A phenylalanine sits on one helix of our target, a LuxR family transcriptional regulator from Loktanella, amid a largely hydrophobic patch flanked by polar and charged side chains. Against it we set an 86-residue helical minibinder. Every structure and every effect on binding here comes from computer prediction, not from measurement.

The target: MSDVTQMLKRLEHASGLAPAGYALAFHIRYTTPTFLLQAYPKAWTTYYSLHALVMADPTVSWGFSNDGSCRWSDLTDDPSRVMQRAAQHGLNYGIVCALETDGSRSFGSFARADREFTQDEIDELSEVLSELHDATKSVEDLSPEAIEALRGMSINYAKG

The starting binder: MSEIKKLMKKVKKKIKEALKELEELARPIPSAKRKKLKEEIKELKEAVDDFAKDDDDDDDDDDQRLFQLQLLLKYIQMIIKDLKNE

Each step makes substitutions in the best binder so far, which we call the incumbent.

## Step 1: The third helix

We change Asp63 to Thr, Leu66 to Ala, Gln70 to Ile and Tyr75 to Gln. Asp63 pairs with target Lys42 and hydrogen-bonds to Thr46 and Ser49; Leu66 and Gln70 also meet target Ser49, and Tyr75 meets target Phe64.

The variant is predicted to bind far less strongly, and we drop it. No reliable pose emerges, perhaps because polar anchoring and packing are stripped together.

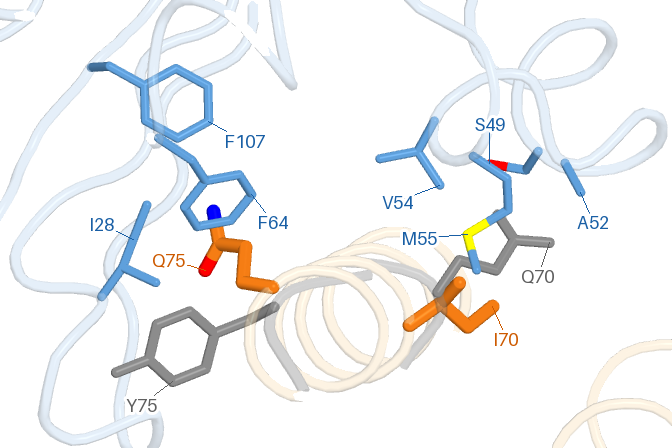
Tyr75 to Gln and Gln70 to Ile, overlaid on the earlier pose near target Ser49 and Phe64, with old side chains gray, new ones orange and target residues blue. Dashes in these pictures mark polar contacts in a single prediction; the text counts only contacts that most of the models share.

## Step 2: Positions 68 and 78

Next come Gln68 to Met and Met78 to Phe. Gln68 grazes target Thr34 and Leu36, while Met78 rests on target Phe64.

The pair produces tighter predicted binding and becomes the incumbent. Met68 settles against target Leu36, and Phe78 brings a ring to target Phe64. Both plausibly suit these greasy surfaces, though we cannot divide the credit.

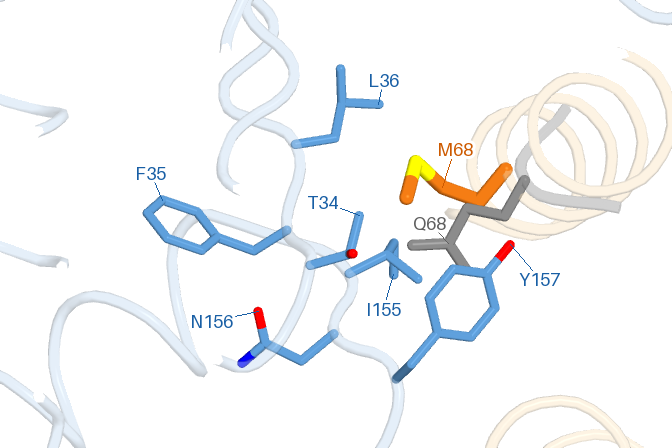
Gln68 to Met, with target Thr34, Leu36 and Asn156.

## Step 3: Two helices together

We try Lys36 to Val, Glu39 to Arg, Leu71 to Phe and Tyr75 to Thr. The first two have no lasting contact. Leu71 touches target Val54, Phe64 and Phe107; Tyr75 touches target Arg29 and Phe64.

This yields a tighter binder in the model, and all four carry forward. Phe71 reaches target Ala25, Ile28 and Leu36 as well as both phenylalanines, while Thr75 still meets target Phe64. A larger ring may fill this hydrophobic hollow better, with the smaller neighbor making room.

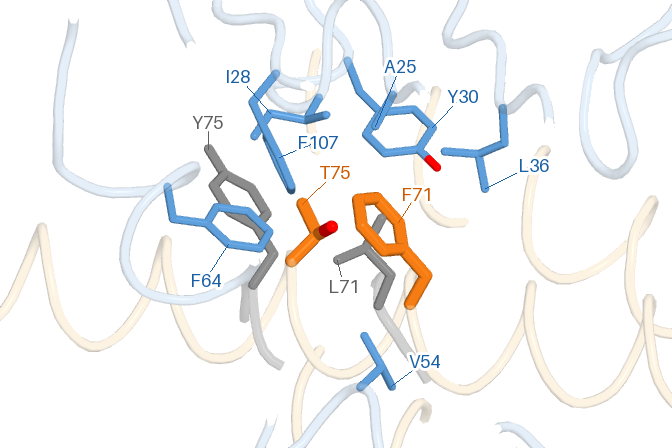
Leu71 to Phe and Tyr75 to Thr, with target Ile28, Leu36, Phe64 and Phe107.

## Step 4: Charged side chains and a ring

Now we take Glu40 to Val, Glu43 to Met, Lys74 to Tyr and Phe78 to Met. Both glutamates touch target Tyr30, and Glu40 pairs with target Arg29. Lys74 lies across target Met55, Val60 and Phe64, and Phe78 shares that last partner.

The model says the interface weakens greatly, so the incumbent stays. Tyr74 and Met78 keep the old partners, but Val40 cannot form the salt bridge and Met43 loses contact, both plausible costs.

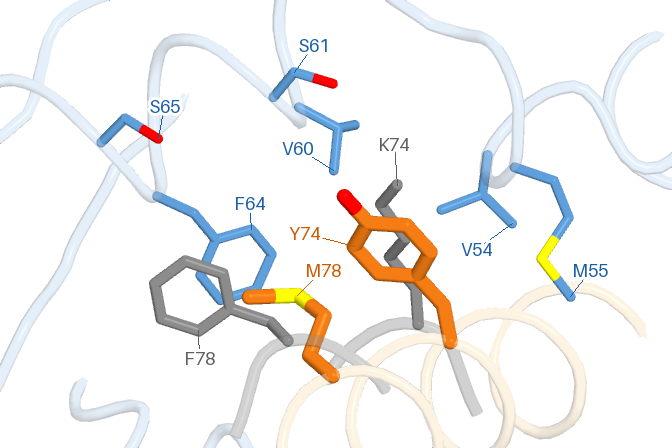
Lys74 to Tyr and Phe78 to Met, with target Met55, Val60 and Phe64.

## Step 5: Positions 51 and 73

Here it is Phe51 to Ser and Leu73 to Phe, which touch target Asn156 and Met55 respectively.

In silico, affinity is about level with the incumbent, which we keep. Ser51 makes no lasting contact and Phe73 still meets target Met55. The ring at 51 looks dispensable, unless the two effects cancel.

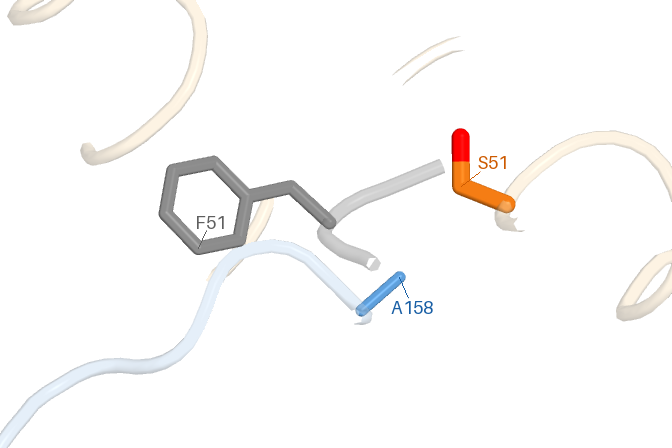
Phe51 to Ser near target Ala158, with the old binder overlaid on the new pose.

## Step 6: Aromatic side chains

We change Phe51 to Asn, Gln70 to Trp and Phe71 to Tyr. Phe51 touches target Asn156, Gln70 meets target Ser49 and Ala52, and Phe71 occupies the hollow.

For predicted binding this is an improvement, and it becomes the incumbent. Trp70 keeps the hydrogen bond to the target's Ser49 backbone and covers Ala52 and Met55. Tyr71 lies against target Leu36 and Phe64, and Asn51 is out of contact. Tryptophan may help by combining a donor with a broad hydrophobic face.

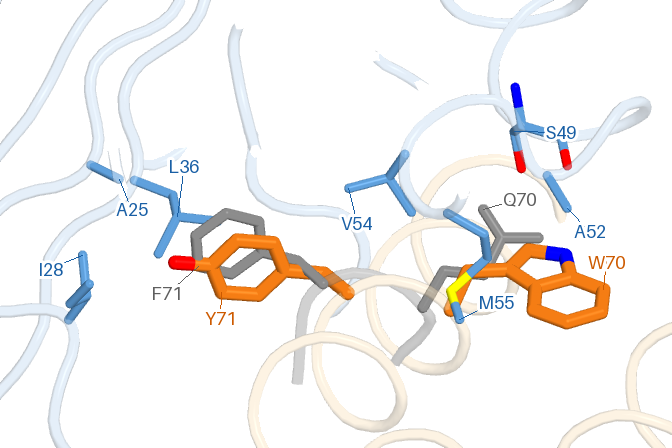
Phe71 to Tyr and Gln70 to Trp, with target Leu36, Ser49, Ala52 and Met55.

## Step 7: Along the third helix

We try Asp63 to Val, Gln64 to Asp, Tyr71 to Phe and Lys74 to Arg. Asp63 holds target Lys42, Gln64 touches target Tyr157, Tyr71 sits in the hollow, and Lys74 hydrogen-bonds to the target's Met55 backbone.

This variant is expected to bind less strongly and is set aside. The pose shifts. Arg74 finds target Ser61, but Val63 merely leans on target Thr46, and Glu40 loses target Arg29. The broken salt bridges probably contribute.

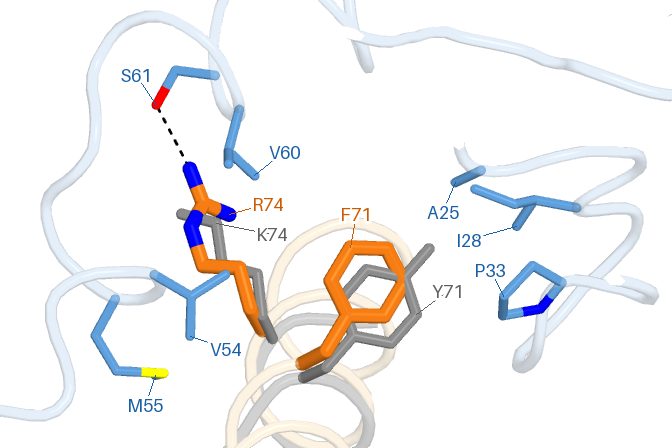
Tyr71 to Phe and Lys74 to Arg, with target Val54, Met55 and Ser61.

## Step 8: Positions 56, 64 and 70

Next are Asp56 to Pro, in a loop without steady contact; Gln64 to Asp, at target Tyr157; and Trp70 to Gln, over target Ala52 and Met55.

These produce weaker computed binding, so we discard them. Gln70 retains the bond to target Ser49 but uncovers Met55, while Asp64 moves to target Ile155. This fits a role for tryptophan's breadth without isolating it.

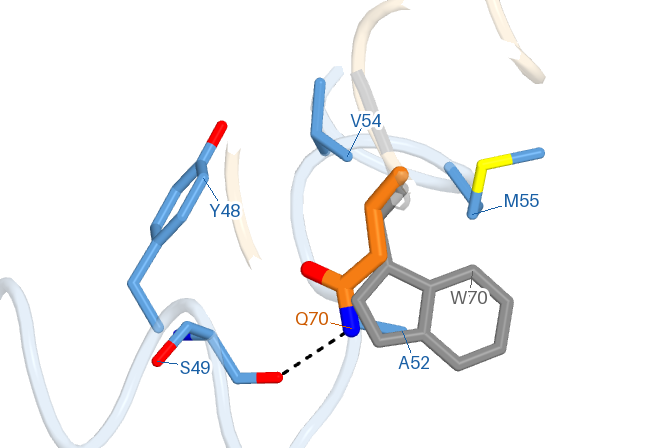
Trp70 to Gln, with target Ser49, Ala52 and Met55.

## Step 9: Mostly hydrophobic exchanges

We take Leu44 to Met, Asp61 to Tyr, Tyr71 to Phe and Phe78 to Met. Leu44 touches target Tyr30, Asp61 brushes target Lys159, and both rings meet target Phe64.

The modelled result is a much looser binder, which we reject. The pose shifts, Phe71 leaves target Leu36 and Phe64 for Pro33, Val54 and Phe107, and Met78 keeps its partner. The original rings may help seat the helix.

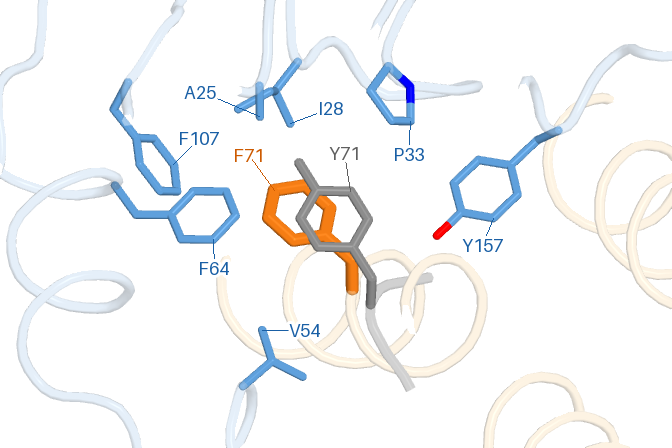
Tyr71 to Phe, with target Pro33, Val54 and Phe107.

## Step 10: Size and charge

Now come Glu43 to Asp, Arg65 to Trp, Leu66 to Phe and Phe78 to Lys. Glu43 touches target Tyr30, Arg65 nothing steadily, Leu66 target Ser49 and Leu50, and Phe78 target Phe64.

The model says the interface weakens sharply, and the incumbent stands. With no trustworthy pose, we can only suspect crowding at 66 or the charge beside target Phe64.

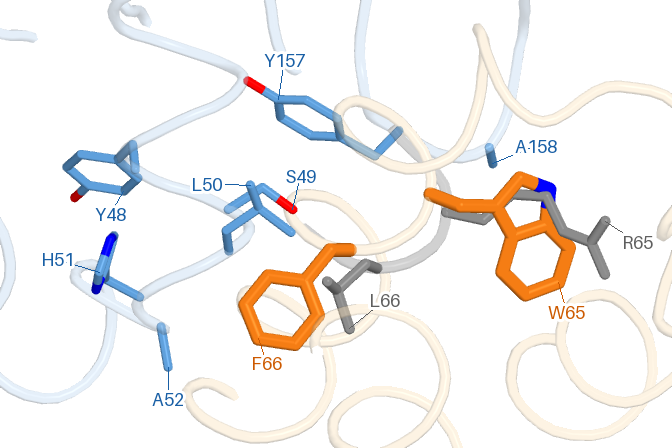
Leu66 to Phe and Arg65 to Trp, overlaid on the earlier pose near target Ser49, Leu50 and Tyr157.

## Step 11: Positions 19 and 54

We change Leu19 to Ile in the first helix and Asp54 to Ala in a loop. Neither has a steady target contact.

In silico, affinity declines steeply, and we keep neither. The new residues also stay off the target, while Tyr71 loses target Leu36. The contacts do not explain so large a drop.

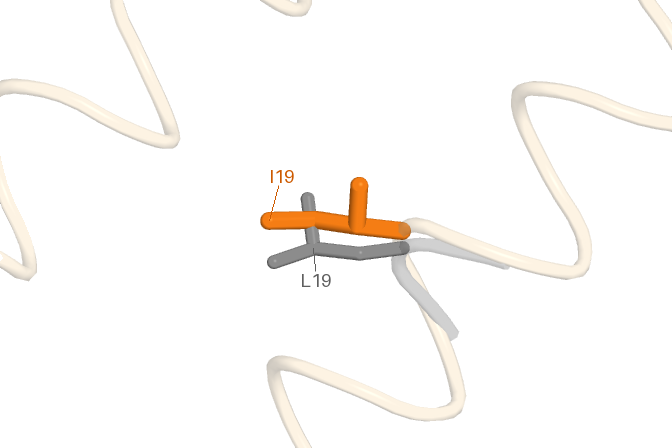
Leu19 to Ile, with no target residue close enough to draw.

## Step 12: Across all three helices

We try Leu7 to Phe, Glu40 to Asp, Asp63 to Lys and Gln64 to Arg. Their target partners include Leu50, Arg29, Lys42 and Tyr157 respectively.

For predicted binding this is a long way backward, and it is dropped. The binder docks differently, with Asp40 at target Leu50 and Lys63 at the target's Arg29 backbone. In the old pose Lys63 would face target Lys42, a likely repulsion.

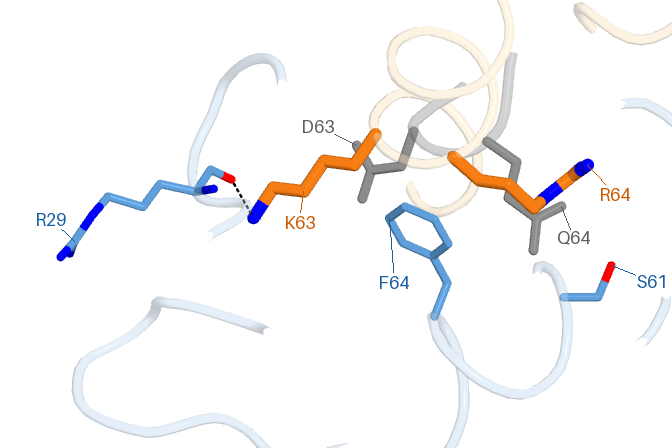
Asp63 to Lys and Gln64 to Arg near target Arg29 and Phe64, with the old binder overlaid on the new pose.

## Step 13: Positions 39, 40 and 78

Here we have Arg39 to Gln, Glu40 to Asp and Phe78 to Gln. Arg39 grazes target Thr31, Glu40 grips target Arg29 and Tyr30, and Phe78 meets target Phe64.

The variant is predicted to bind far less strongly and goes no further. In a different pose, Asp40 again lands on target Leu50, and Gln78 only brushes target Ile155. Aspartate may lack glutamate's reach, though the lost ring could matter as much.

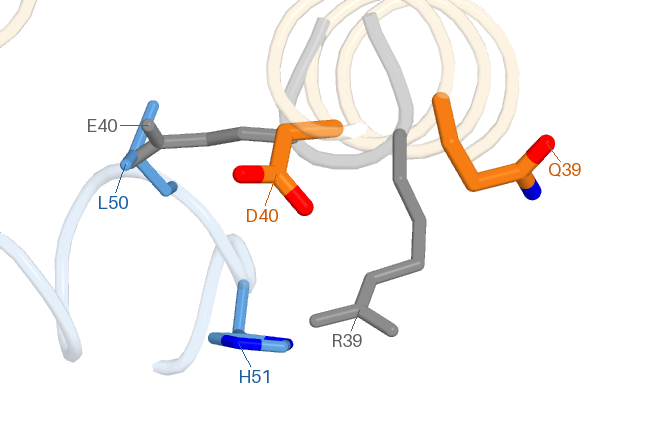
Glu40 to Asp and Arg39 to Gln near target Leu50 and His51, with the old binder overlaid on the new pose.

## Step 14: Positions 7, 40, 65 and 68

We take Leu7 to Ile, Glu40 to Asn, Arg65 to Tyr and Met68 to Val. Leu7 touches target Leu50, Glu40 pairs with target Arg29, Arg65 is free, and Met68 spans target Leu36 and Asn156.

These produce much weaker modelled binding, so the incumbent remains. The pose shifts, neutral Asn40 retains only target Thr31, and Val68 moves to target Ile155 and Tyr157. Lost charge and reach are likely causes.

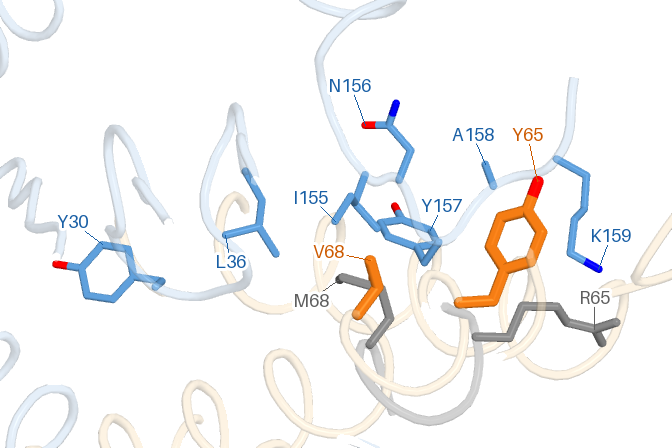
Met68 to Val and Arg65 to Tyr, with target Leu36, Ile155 and Tyr157.

## Step 15: Positions 15 and 71

Next come Ile15 to Val, off the interface, and Tyr71 to Phe, against target Leu36 and Phe64.

This yields a looser binder in the model, and we pass it over. Phe71 keeps those partners and adds target Ala25 and Ile28, so more contacts need not be better. The hydroxyl may matter, although it shows no hydrogen bond to the target and Val15 could be responsible.

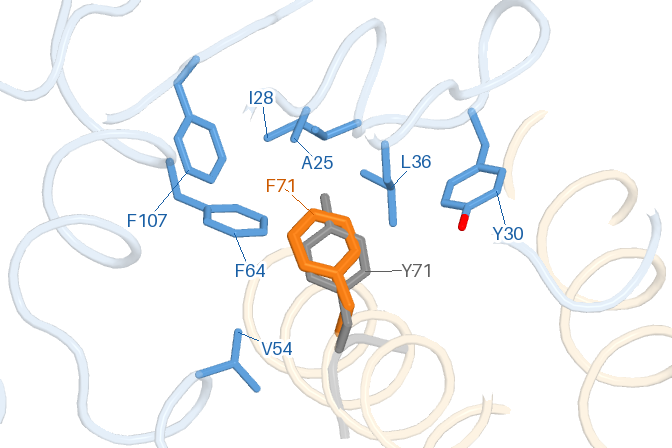
Tyr71 to Phe, with target Ala25, Ile28, Leu36 and Phe64.

## Step 16: Positions 37, 63, 64 and 75

We change Leu37 to Glu, Asp63 to Gln, Gln64 to Phe and Thr75 to Phe. Leu37 has no steady contact, Asp63 holds target Lys42, Gln64 touches target Tyr157, and Thr75 skims target Ile28, Tyr30 and Phe64.

The model says the interface weakens greatly, and nothing is kept. The new rings find packing and Gln63 hydrogen-bonds to target Thr46, but the pose shifts and the salt bridges at 40 and 63 vanish. Packing apparently does not compensate.

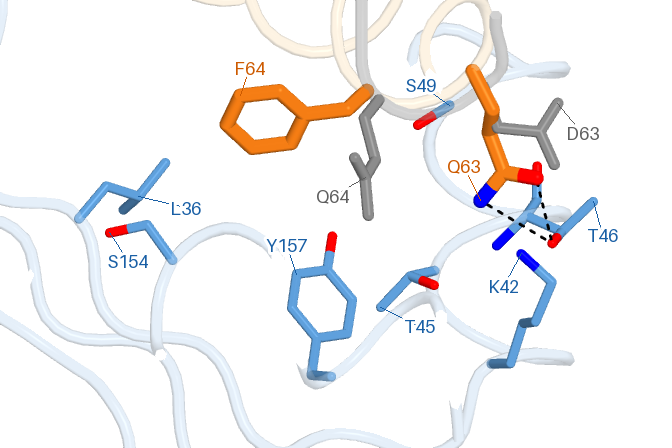
Asp63 to Gln and Gln64 to Phe, with target Leu36, Lys42 and Thr46.

## Step 17: The rim

We try Ala47 to Lys, Asp61 to Glu and Arg65 to Leu. Ala47 brushes target Tyr30, Asp61 brushes target Lys159, and Arg65 has no lasting partner.

In silico, affinity falls far below the incumbent, which stays. Lys47 hydrogen-bonds to the target's His51 backbone in a shifted pose, and Glu40 loses target Arg29. Perhaps the long lysine does not fit where alanine sat.

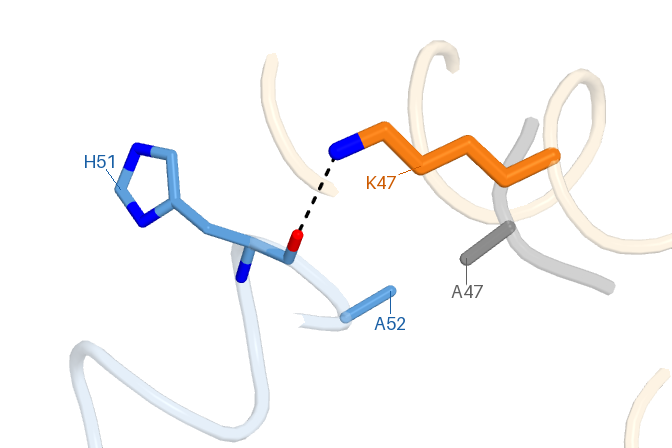
Ala47 to Lys near target His51 and Ala52, with the old binder overlaid on the new pose.

## Step 18: Positions 36, 37, 51 and 66

We take Val36 to Phe, Leu37 to Thr, Asn51 to Asp and Leu66 to Val. Val36 grazes target Thr31, Leu66 touches target Ser49 and Leu50, and the others have no steady contact.

For predicted binding this is a large setback, and it is not adopted. Val66 no longer reaches target Leu50, the pose shifts, and Glu40 parts from target Arg29. Any of the four might unsettle the fit.

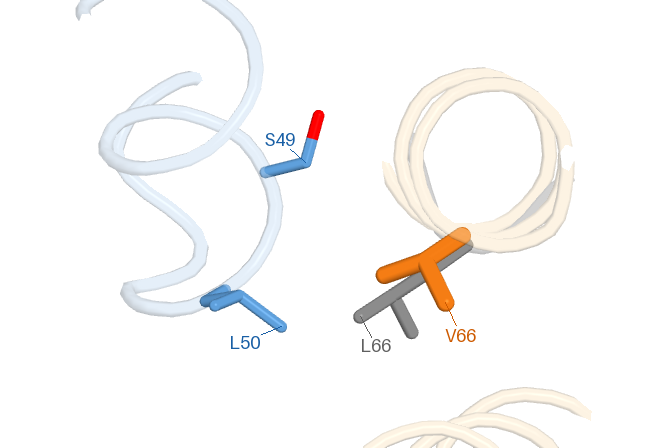
Leu66 to Val, with target Ser49 and Leu50.

## What this target wants

The best design is the incumbent from step 6, which carries the substitutions of steps 2, 3 and 6 and is predicted to bind far better than the start.

Its sequence: MSEIKKLMKKVKKKIKEALKELEELARPIPSAKRKVLKREIKELKEAVDDNAKDDDDDDDDDDQRLFMLWYLLKTIQFIIKDLKNE

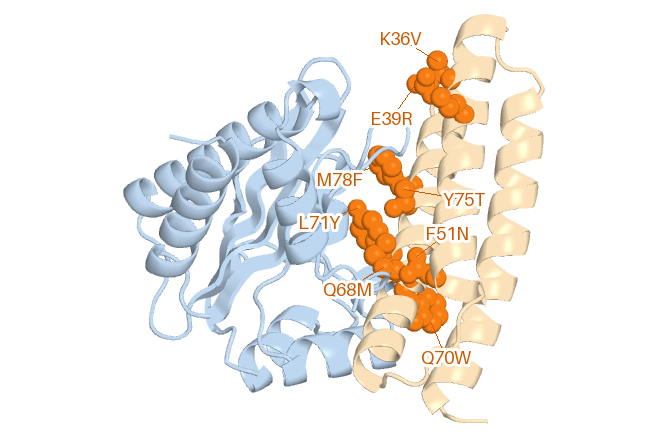
The whole final complex, with the target pale blue, the binder pale orange and side chains that differ from the start as orange spheres.

The predictions favor a hydrophobic, largely aromatic face on the binder's third helix. Phe67, Met68 and Tyr71 cover target Leu36, Tyr71 and Phe78 meet target Phe64, and Trp70 covers target Met55 while hydrogen-bonding to the Ser49 backbone. Leu66 rests on target Leu50, and Lys74 holds the target's Met55 backbone.

They also favor acidic anchors on the flanks: Asp63 for target Lys42, and the longer Glu40 for target Arg29. Every variant replacing either fares worse, as does every one giving up Trp70, Tyr71 or Phe78, though always alongside other substitutions.

So the predictions advise against neutralizing those acids, shortening Glu40, putting a polar residue at 78, or adding bulk at the rim that may displace the pose. Even positions away from the interface deserve caution.